Designing a minibinder for PTS lactose/cellobiose transporter subunit IIA

The target is PTS lactose/cellobiose transporter subunit IIA; the sequence shown may be one domain of it.

Target sequence: MSFQIITEAGTAKSDAMEALYAAKDGNYDLAKEKMKSANETIGKASHAHFEVIQKEAQGEQLEFKVLFLHAEDQLLTTQTLILLVEELIAVHKKIDSK

Starting binder, the first reference: SREEYEDLRRDVLQLMRQAVVAGQAALDALDAAPDDDDEGWTRAFAAYVRAEQNYVVLRRLIIVGDRFPESPAIQQAMRDYIDNVRSQ

Predicted structure:
């Protein structure tokens, strides 16, 4: 599970950054395609992580290894990055619409 | 004191349960968002991220607090984060 989250967060981050670069070039169709891919990949990681959270909240004990904590932080930082990239793409669109 | 810590711990556990409820509602909304409603999807995702982050921080506060339950600095961090979550 931890390696899955790290890999998916990394992939989603790369796609989100490619989307931002596409938007900076005015290619909003490519930006939308890359953001869709990022959102799908981060969604999978987010669902996998939430299943662990639900089990913990129901009373299961988690083994807190450094790798798991690292995976959580990669996920949370990538989720935040995706939200910011979406706002930055919207800013570029607004500027270009003038 | 240990009694102060146990009160804070109880509040943290309650907020963790609330975060799970909010996270589930946000994931349900995210999964139900129509393909052409990008703003709806983003709102649901942002709500999920907030719930997930609250849960993770609260859990980590309990892990550290259980190790050092009478630390004034840790108890103050717990009070501060509890107040932050309640103000959302």
């Amino acid at each position: 599970m931890s390696f899955q989250i790290i890999t998916e967060a990394g992939t989603a981050k790369s796609d989100a950054m490619e989307a931002l670069y596409a938007a900076k070039d005015g290619n909003y169709d490519l930006a939308k395609e890359k953001m869709k891919s990022a959102n799908e990949t981060i969604g999978k990681a987010s669902h996998a992580h939430f299943e662990v959270i639900q089990k913990e909240a129901q009373g299961e004990q988690l083994e807190f290894k450094v790798l798991f904590l690292h995976a959580e932080d990669q996920l949370l930082t990538t989720q935040t990055l995706i939200l910011l990239v979406e706002e930055l793409i919207a800013v570029h669109k607004k500027i270009d619409s003038k | 004191s240990r009694e102060e810590y146990e009160d804070l711990r109880r509040d943290v556990l309650q907020l963790m349960r609330q975060a799970v409820v909010a996270g589930q509602a946000a994931l349900d909304a995210l999964d139900a968002a129509p393909d052409d409603d990008d703003e709806g999807w983003t709102r649901a995702f942002a709500a999920y991220v907030r719930a997930e982050q609250n849960y993770v921080v609260l859990r980590r506060l309990i892990i550290v607090g259980d190790r050092f339950p009478e630390s004034p600095a840790i108890q103050q961090a717990m009070r501060d984060y509890i107040d932050n979550v309640r103000s959302q």

Every structure and binding outcome here is computed; no binder described was ever made or tested in the laboratory.

1. Problem: Glu52 lies in the binder's helix 2. Is the E52D variant worth pursuing for binding?
Solution: No, it is predicted to bind worse, so the reference keeps Glu52. Glu52 hydrogen-bonds to the target's His49 and Gln79 and packs against His49 and Leu76. Asp52 keeps only the hydrogen bond to His49. Both side chains are acidic, so the likely problem is length: Asp is shorter and probably cannot make the other contacts.

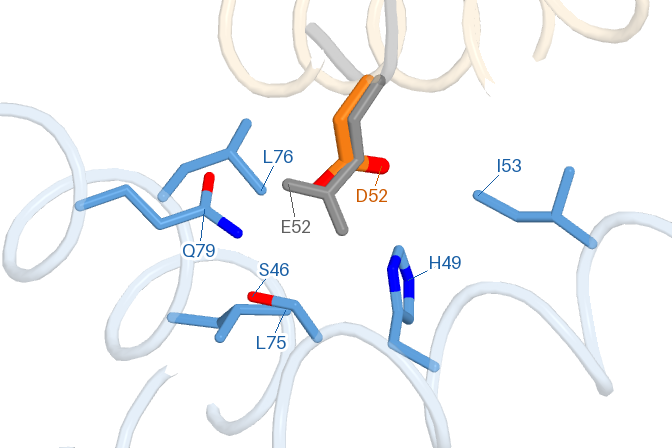
E52D beside the target's His49, Leu76 and Gln79, with the old side chain gray, the new one orange and the target's residues blue. Here and below, any dashes link polar atoms that lie close in one sampled model; only those that persist from model to model count as bonds in the text.

2. Problem: Leu27 sits in the binder's helix 1. Does L27M make this binder a better binder?
Solution: Yes, it is predicted to, and Met27 enters the reference. Leu27 packs on the target's His47 and Phe50; Met27 keeps both and adds Ser46. Elsewhere, the binder's Val49 loses its packing on the target's Leu83. Met is also nonpolar but longer and more flexible, which probably helps it cover this patch.

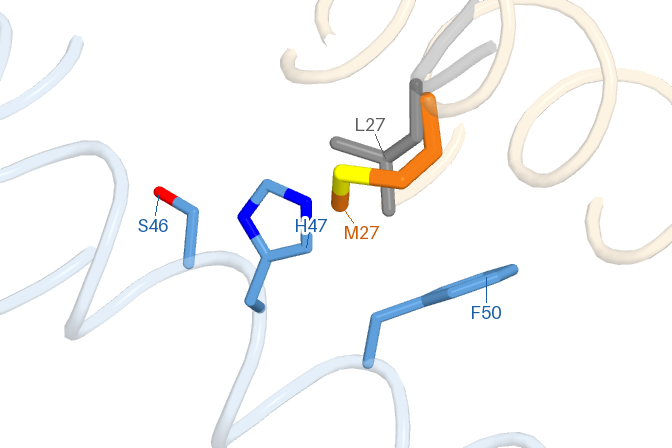
L27M beside the target's Ser46, His47 and Phe50.

3. Problem: Gly23 is in the binder's helix 1, one turn before Met27, and Asn84 is in helix 3. If G23M + N84S went into the binder, would the complex with the target be more or less stable?
Solution: More stable, by prediction, and both edits are carried forward. Gly23, with no side chain, only grazes the target's Phe50, whereas Met23 packs on Phe50 and Ile53. Position 84 has no steady target contact before or after. The new nonpolar side chain is the likelier source of the gain, but the two edits are not tested apart. Contacts elsewhere shift both ways: the binder's Val49 regains Leu83, while Tyr48 loses its packing on Ser46 and Gln53 loses Leu76.

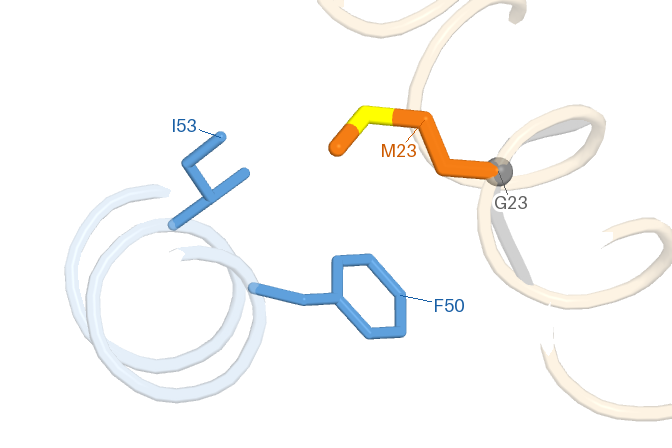
G23M beside the target's Phe50 and Ile53.

4. Problem: Gln24 and Met27 share the binder's helix 1, and Glu52 is in helix 2. Is the Q24M + M27N + E52I variant worth pursuing for binding?
Solution: No, it is predicted to bind worse, and the reference stands. Gln24 packs on the target's Phe50 and hydrogen-bonds to Gln54; Met24 has only a glancing contact with Phe50. Asn27 also just grazes Phe50 and loses His47. Ile52 still packs on His49 and Leu76 but has no hydrogen bonds to His49 or Gln79. Polarity seems mismatched at all three positions, though their shares of the loss cannot be separated.

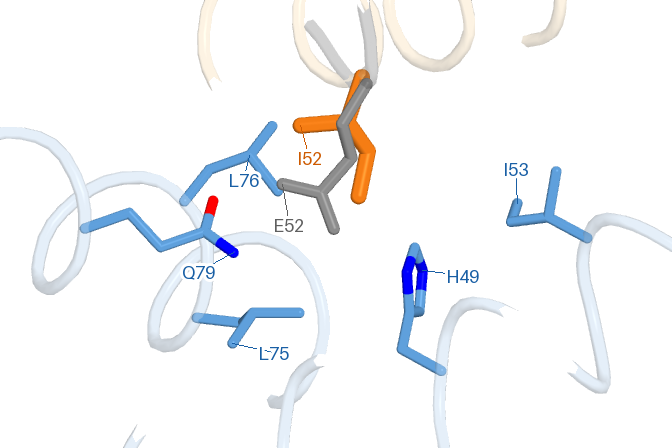
E52I beside the target's His49, Leu76 and Gln79.

5. Problem: Gln24 is in the binder's helix 1 and Val56 in helix 2. Does Q24I + V56L make this binder a better binder?
Solution: No, a worse one, by prediction, so neither edit is kept. Ile24 still packs on the target's Phe50 but gives up the hydrogen bond to Gln54, as a nonpolar side chain must. Val56 packs on Glu72 and Leu76; Leu56 packs on Glu72 and His49 instead. The binder's Asp31 also loses its hydrogen bond to His47. Which edit costs more is not shown.

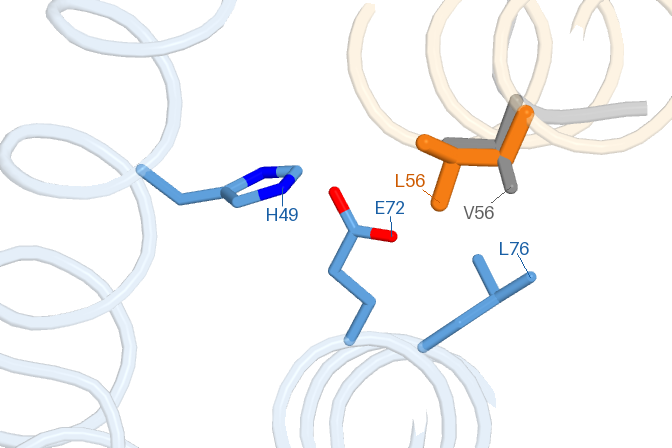
V56L beside the target's His49, Glu72 and Leu76.

6. Problem: Trp41, Tyr48 and Arg50 all lie in the binder's helix 2. If W41R + Y48F + R50Q went into the binder, would the complex with the target be more or less stable?
Solution: About equally stable, by prediction, and the reference is left as it was. Trp41 packs on the target's Asn39, while Arg41 has no steady contact. Tyr48 packs on Phe50 and its side chain hydrogen-bonds to the backbone of Ser46; Phe48 keeps the packing but lacks the hydroxyl for that bond. Position 50 touches nothing steadily either way. The contacts show losses without a matching gain, so they do not explain the even result.

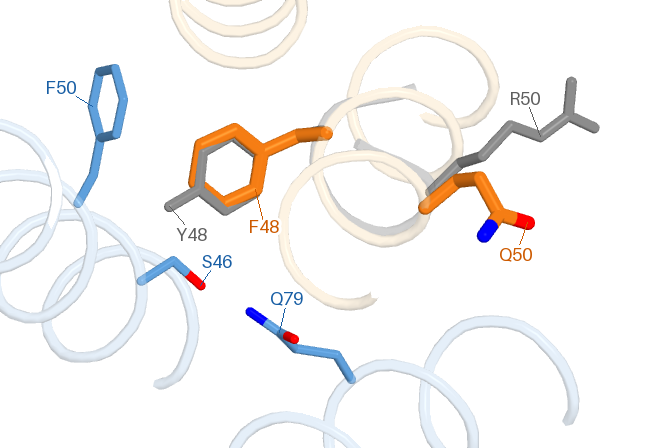
Y48F and R50Q, with the target's Ser46, Phe50 and Gln79.

7. Problem: Phe45 sits in the binder's helix 2. Is the F45D variant worth pursuing for binding?
Solution: No, it is predicted to bind worse, and Phe45 stays. Phe45 packs on the target's Ile42, Gln79 and Leu83. Asp45 loses all three and puts a negative charge close to the target's Glu86, which is also negative. Lost nonpolar packing and charge repulsion both plausibly contribute.

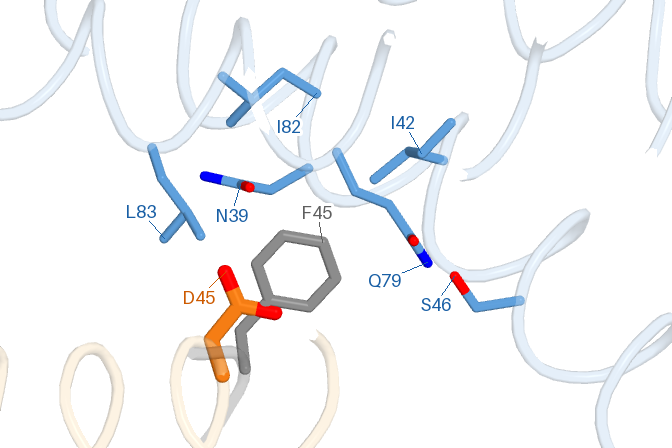
F45D beside the target's Ile42, Gln79 and Leu83.

8. Problem: Leu30 is in the binder's helix 1, while Tyr48 and Val57 are in helix 2. Does L30M + Y48F + V57A make this binder a better binder?
Solution: Yes, it is predicted to, and all three edits join the reference. Phe48 gives up the hydrogen bond to the backbone of the target's Ser46 but packs on both Ser46 and Phe50. Positions 30 and 57 have no steady target contact before or after. Elsewhere, the binder's Met27 regains Ser46, Asp38 forms a salt bridge with Lys36, and Gln53 packs on Leu76. These gains fit the result, but no single edit can be credited with them.

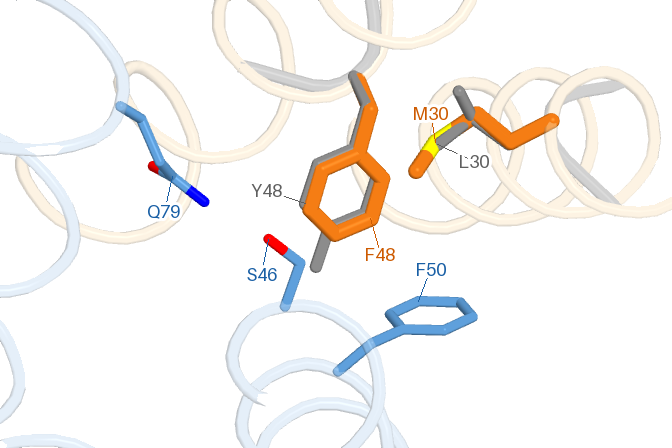
Y48F and L30M, with the target's Ser46, Phe50 and Gln79.

9. Problem: Asp35 is in the loop between the binder's helices 1 and 2, with Phe45 and Val56 in helix 2. If D35E + F45Q + V56L went into the binder, would the complex with the target be more or less stable?
Solution: Much less stable, by prediction, so the reference is unchanged. Gln45 keeps packing on the target's Leu83 and gains a hydrogen bond to Asn39, but loses Ile42 and Gln79. Leu56 trades Leu76 for His49 while keeping Glu72. Glu35 lacks the backbone hydrogen bond that Asp35 makes to Lys36, and the binder's Asp38 loses its salt bridge with that same lysine. A polar side chain in place of Phe45 is a likely part of the large drop, though not a proven one.

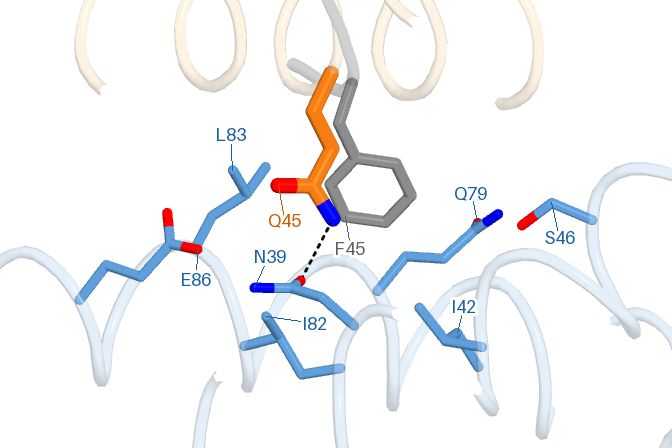
F45Q beside the target's Asn39, Ile42, Gln79 and Leu83.

10. Problem: Asp38 lies near the start of the binder's helix 2. Is the D38Q variant worth pursuing for binding?
Solution: Not for binding; it is predicted to be about unchanged, and Asp38 remains. Asp38 forms a salt bridge with the target's Lys36. Uncharged Gln38 cannot, and only brushes Asn39. The backbone hydrogen bond from the binder's Asp35 to Lys36 goes too. Since little changes overall, these polar links to Lys36 probably add little.

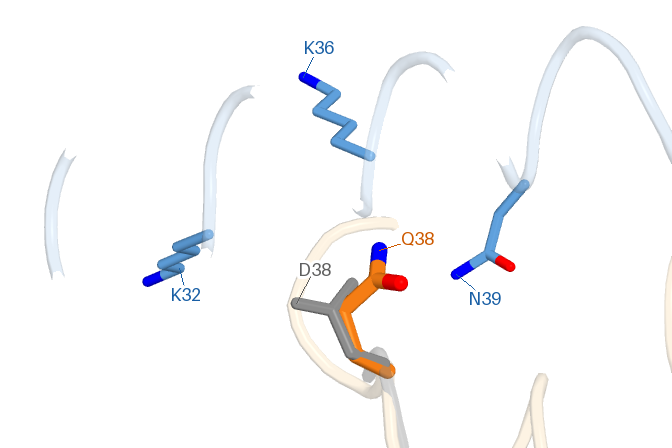
D38Q beside the target's Lys32, Lys36 and Asn39.

11. Problem: Gln53 and Arg59 are both in the binder's helix 2. Does Q53R + R59L make this binder a better binder?
Solution: No, a worse one, by prediction, and neither edit is carried forward. Arg53 keeps what Gln53 has: packing on the target's Leu76 and a hydrogen bond to Thr80. Leu59 still packs on Glu56 and Phe64 but loses the salt bridges Arg59 makes with Glu56 and Glu72. The missing positive charge is the more visible change, though the edits are not separated.

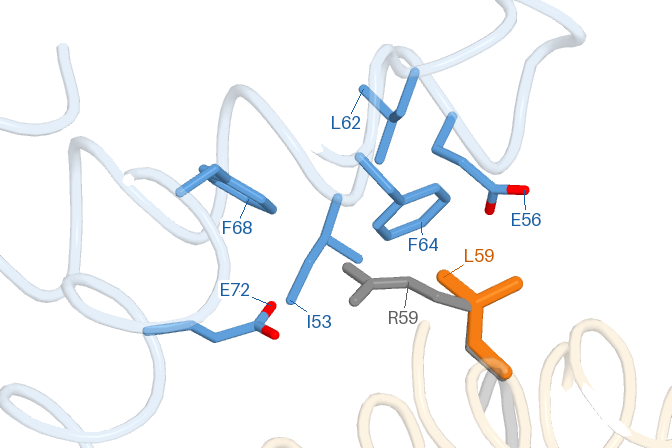
R59L beside the target's Glu56, Phe64 and Glu72.

12. Problem: Phe45 and Arg59 lie well apart along the binder's helix 2. If F45N + R59Q went into the binder, would the complex with the target be more or less stable?
Solution: Much less stable, by prediction, and the reference stands. Asn45 merely skims the target's Asn39 and Leu83, where Phe45 packs on Ile42, Gln79 and Leu83. Gln59 keeps packing on Glu56 and Phe64 and hydrogen-bonds to Glu56, but has no charge for salt bridges with Glu56 and Glu72. Lost nonpolar packing and lost charge pairing may both matter; their shares are unknown.

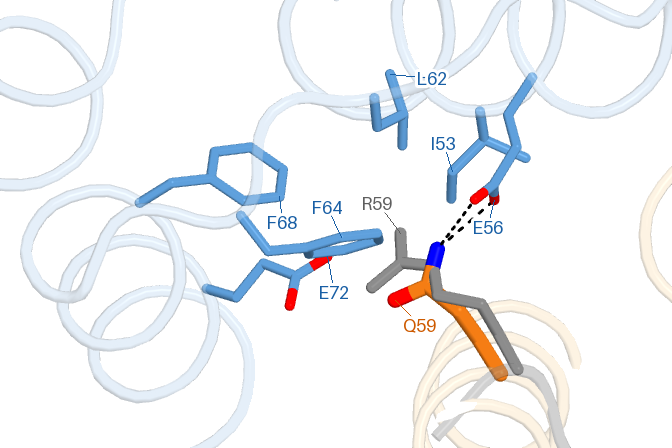
R59Q beside the target's Glu56, Phe64 and Glu72.

13. Problem: Tyr55 and Arg59 are one turn apart in the binder's helix 2. Is the Y55F + R59A variant worth pursuing for binding?
Solution: No, it is predicted to bind far worse, so both original residues stay. Phe55 still packs on the target's Ile53 but loses its packing on Glu56 and, without a hydroxyl, the hydrogen bond there. Ala59 has no steady target contact at all, so Arg59's packing and salt bridges both vanish. Ala is small and uncharged, which probably accounts for much of the loss.

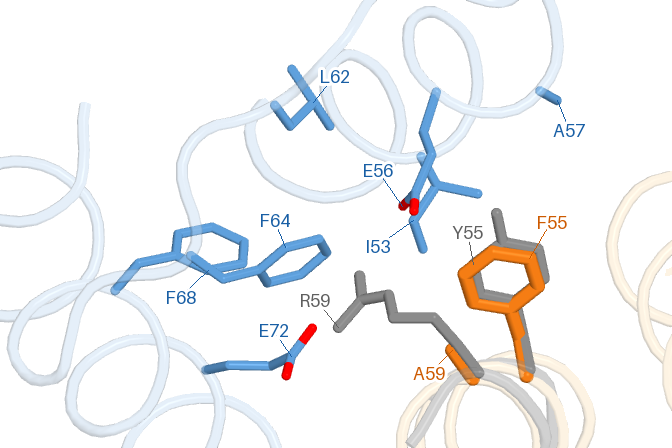
R59A and Y55F, with the target's Ile53, Glu56, Phe64 and Glu72.

14. Problem: Glu52 and Val56 are neighbors one turn apart in the binder's helix 2. Does E52N + V56I make this binder a better binder?
Solution: No, a worse one, by prediction, and neither edit is adopted. Asn52 packs only on the target's Leu76, losing His49 and Gln79. Ile56 keeps Glu72 and Leu76 and adds His49. That extra packing does not rescue the variant; losing the acidic group at position 52 is a plausible reason, but the edits come together.

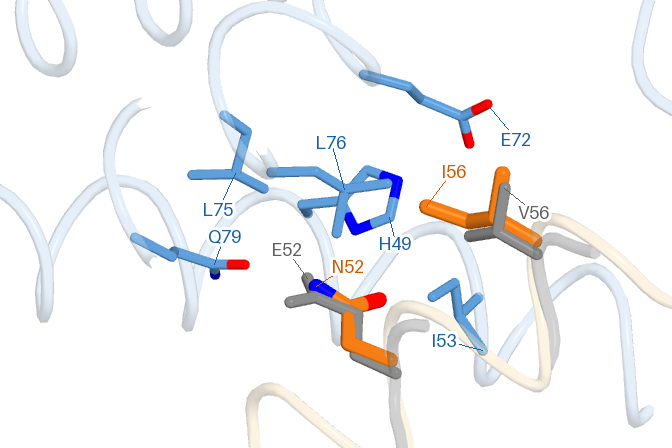
E52N and V56I, with the target's His49, Glu72, Leu76 and Gln79.

15. Problem: Thr42 is in the first part of the binder's helix 2 and Arg60 is farther along it. If T42V + R60Y went into the binder, would the complex with the target be more or less stable?
Solution: Less stable, by prediction, so the reference keeps Thr42 and Arg60. Val42 packs on the target's Glu86 but cannot replace Thr42's side-chain hydrogen bond to it. Tyr60 packs on Leu69 but loses Arg60's salt bridges with Glu72 and Asp73. Trading charge pairing for packing seems a poor bargain beside two acids, though T42V may share the blame.

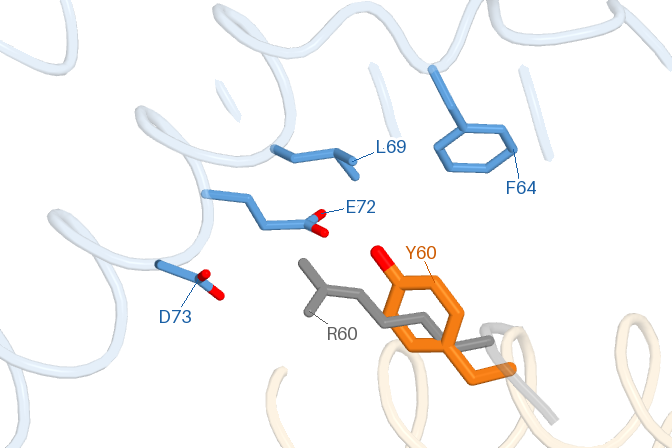
R60Y beside the target's Leu69, Glu72 and Asp73.

16. Problem: Phe48, Arg60 and Ile63 all belong to the binder's helix 2. Is the F48Y + R60Y + I63V variant worth pursuing for binding?
Solution: No, it is predicted to bind worse, and the reference is kept. Tyr48 retains packing on the target's Ser46 and Phe50 and restores the hydrogen bond to Ser46's backbone. Tyr60 packs on Leu69 and hydrogen-bonds to Glu72, but both salt bridges are gone. Val63 still packs on Phe64. The binder's links to Lys36 from Asp35 and Asp38 also disappear. Lost charge at position 60 is again a reasonable suspect, not an isolated cause.

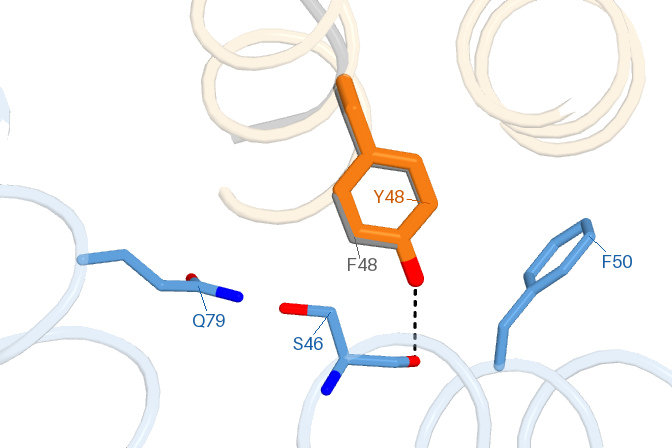
F48Y beside the target's Ser46 and Phe50.

17. Problem: Met23 is in the binder's helix 1. Does M23L make this binder a better binder?
Solution: No, it is predicted to be no different, and Met23 stays. Leu23 packs on the target's Phe50 and Ile53, just as Met23 does. The binder's Met27 loses its contact with Ser46, with little apparent effect. Both side chains are nonpolar and similar in size, which probably explains the tie.

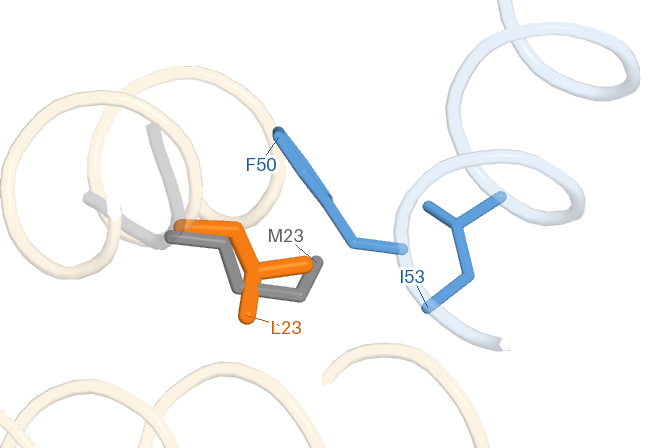
M23L beside the target's Phe50 and Ile53.

18. Problem: Met23 is in the binder's helix 1, with Val49 and Gln53 in helix 2. If M23I + V49H + Q53I went into the binder, would the complex with the target be more or less stable?
Solution: Less stable, by prediction, and none of the edits is kept. Ile23 holds on to the target's Phe50 and Ile53. His49 keeps Val49's packing on Gln79 and Leu83, adds Leu76 and Thr80, and hydrogen-bonds to Gln79 and Thr80. Ile53 only skims Leu76 and loses Gln53's hydrogen bond to Thr80. The binder's links to Lys36 go as well. The added contacts at position 49 do not bring a better prediction, and the contacts alone do not settle why.

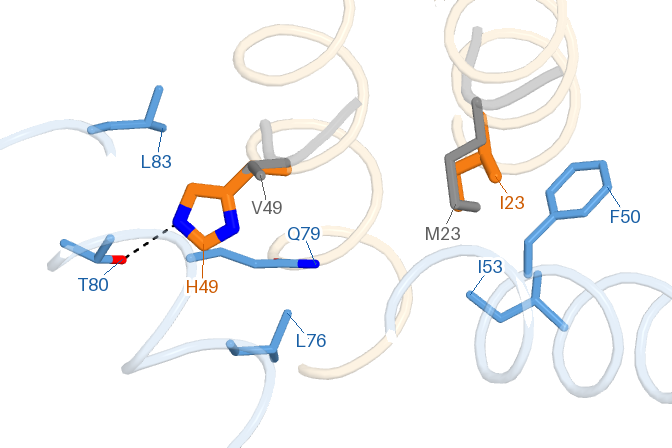
V49H and M23I, with the target's Phe50, Ile53, Leu76, Gln79, Thr80 and Leu83.

The best design is therefore the reference set at the eighth variant. It carries G23M, L27M, L30M, Y48F, V57A and N84S, and is predicted to bind far better than the starting binder.

Final binder: SREEYEDLRRDVLQLMRQAVVAMQAAMDAMDAAPDDDDEGWTRAFAAFVRAEQNYVALRRLIIVGDRFPESPAIQQAMRDYIDSVRSQ

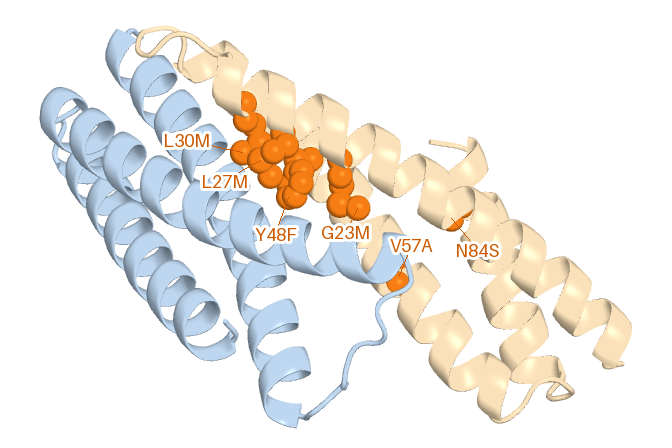
The whole final complex, with the target pale blue, the binder pale orange and the side chains that differ from the start shown as orange spheres.

What this target wants from a binder

The predictions favor a nonpolar face on helix 1 against the target's Phe50. Met does well at position 27 and Leu matches Met at position 23, while Asn27 appears only in a weaker combination. Gln24, between them, is best left polar: both nonpolar replacements come in worse variants, though never alone.

On helix 2, position 45 calls for a large aromatic side chain against Ile42, Gln79 and Leu83. Asp is worse there on its own, and Gln and Asn appear in much worse combinations. Position 52 favors Glu, with both its acid and its length; Asp fails alone, and Ile and Asn fail in company.

Farther along helix 2, the target's Glu56, Glu72 and Asp73 favor positive charge. Every replacement of Arg59 or Arg60 sits in a worse variant, always alongside other edits, so the advice is strong but not proven residue by residue. Val56 and Tyr55 are also safer kept, with the same doubt.

Some positions look more forgiving. D38Q changes little, and so does the combination containing W41R. Tyr or Phe at position 48 remains unsettled, because neither is tested alone. What to avoid is acid near Glu86, small or uncharged side chains in place of the arginines, and the assumption that more contacts must mean tighter predicted binding.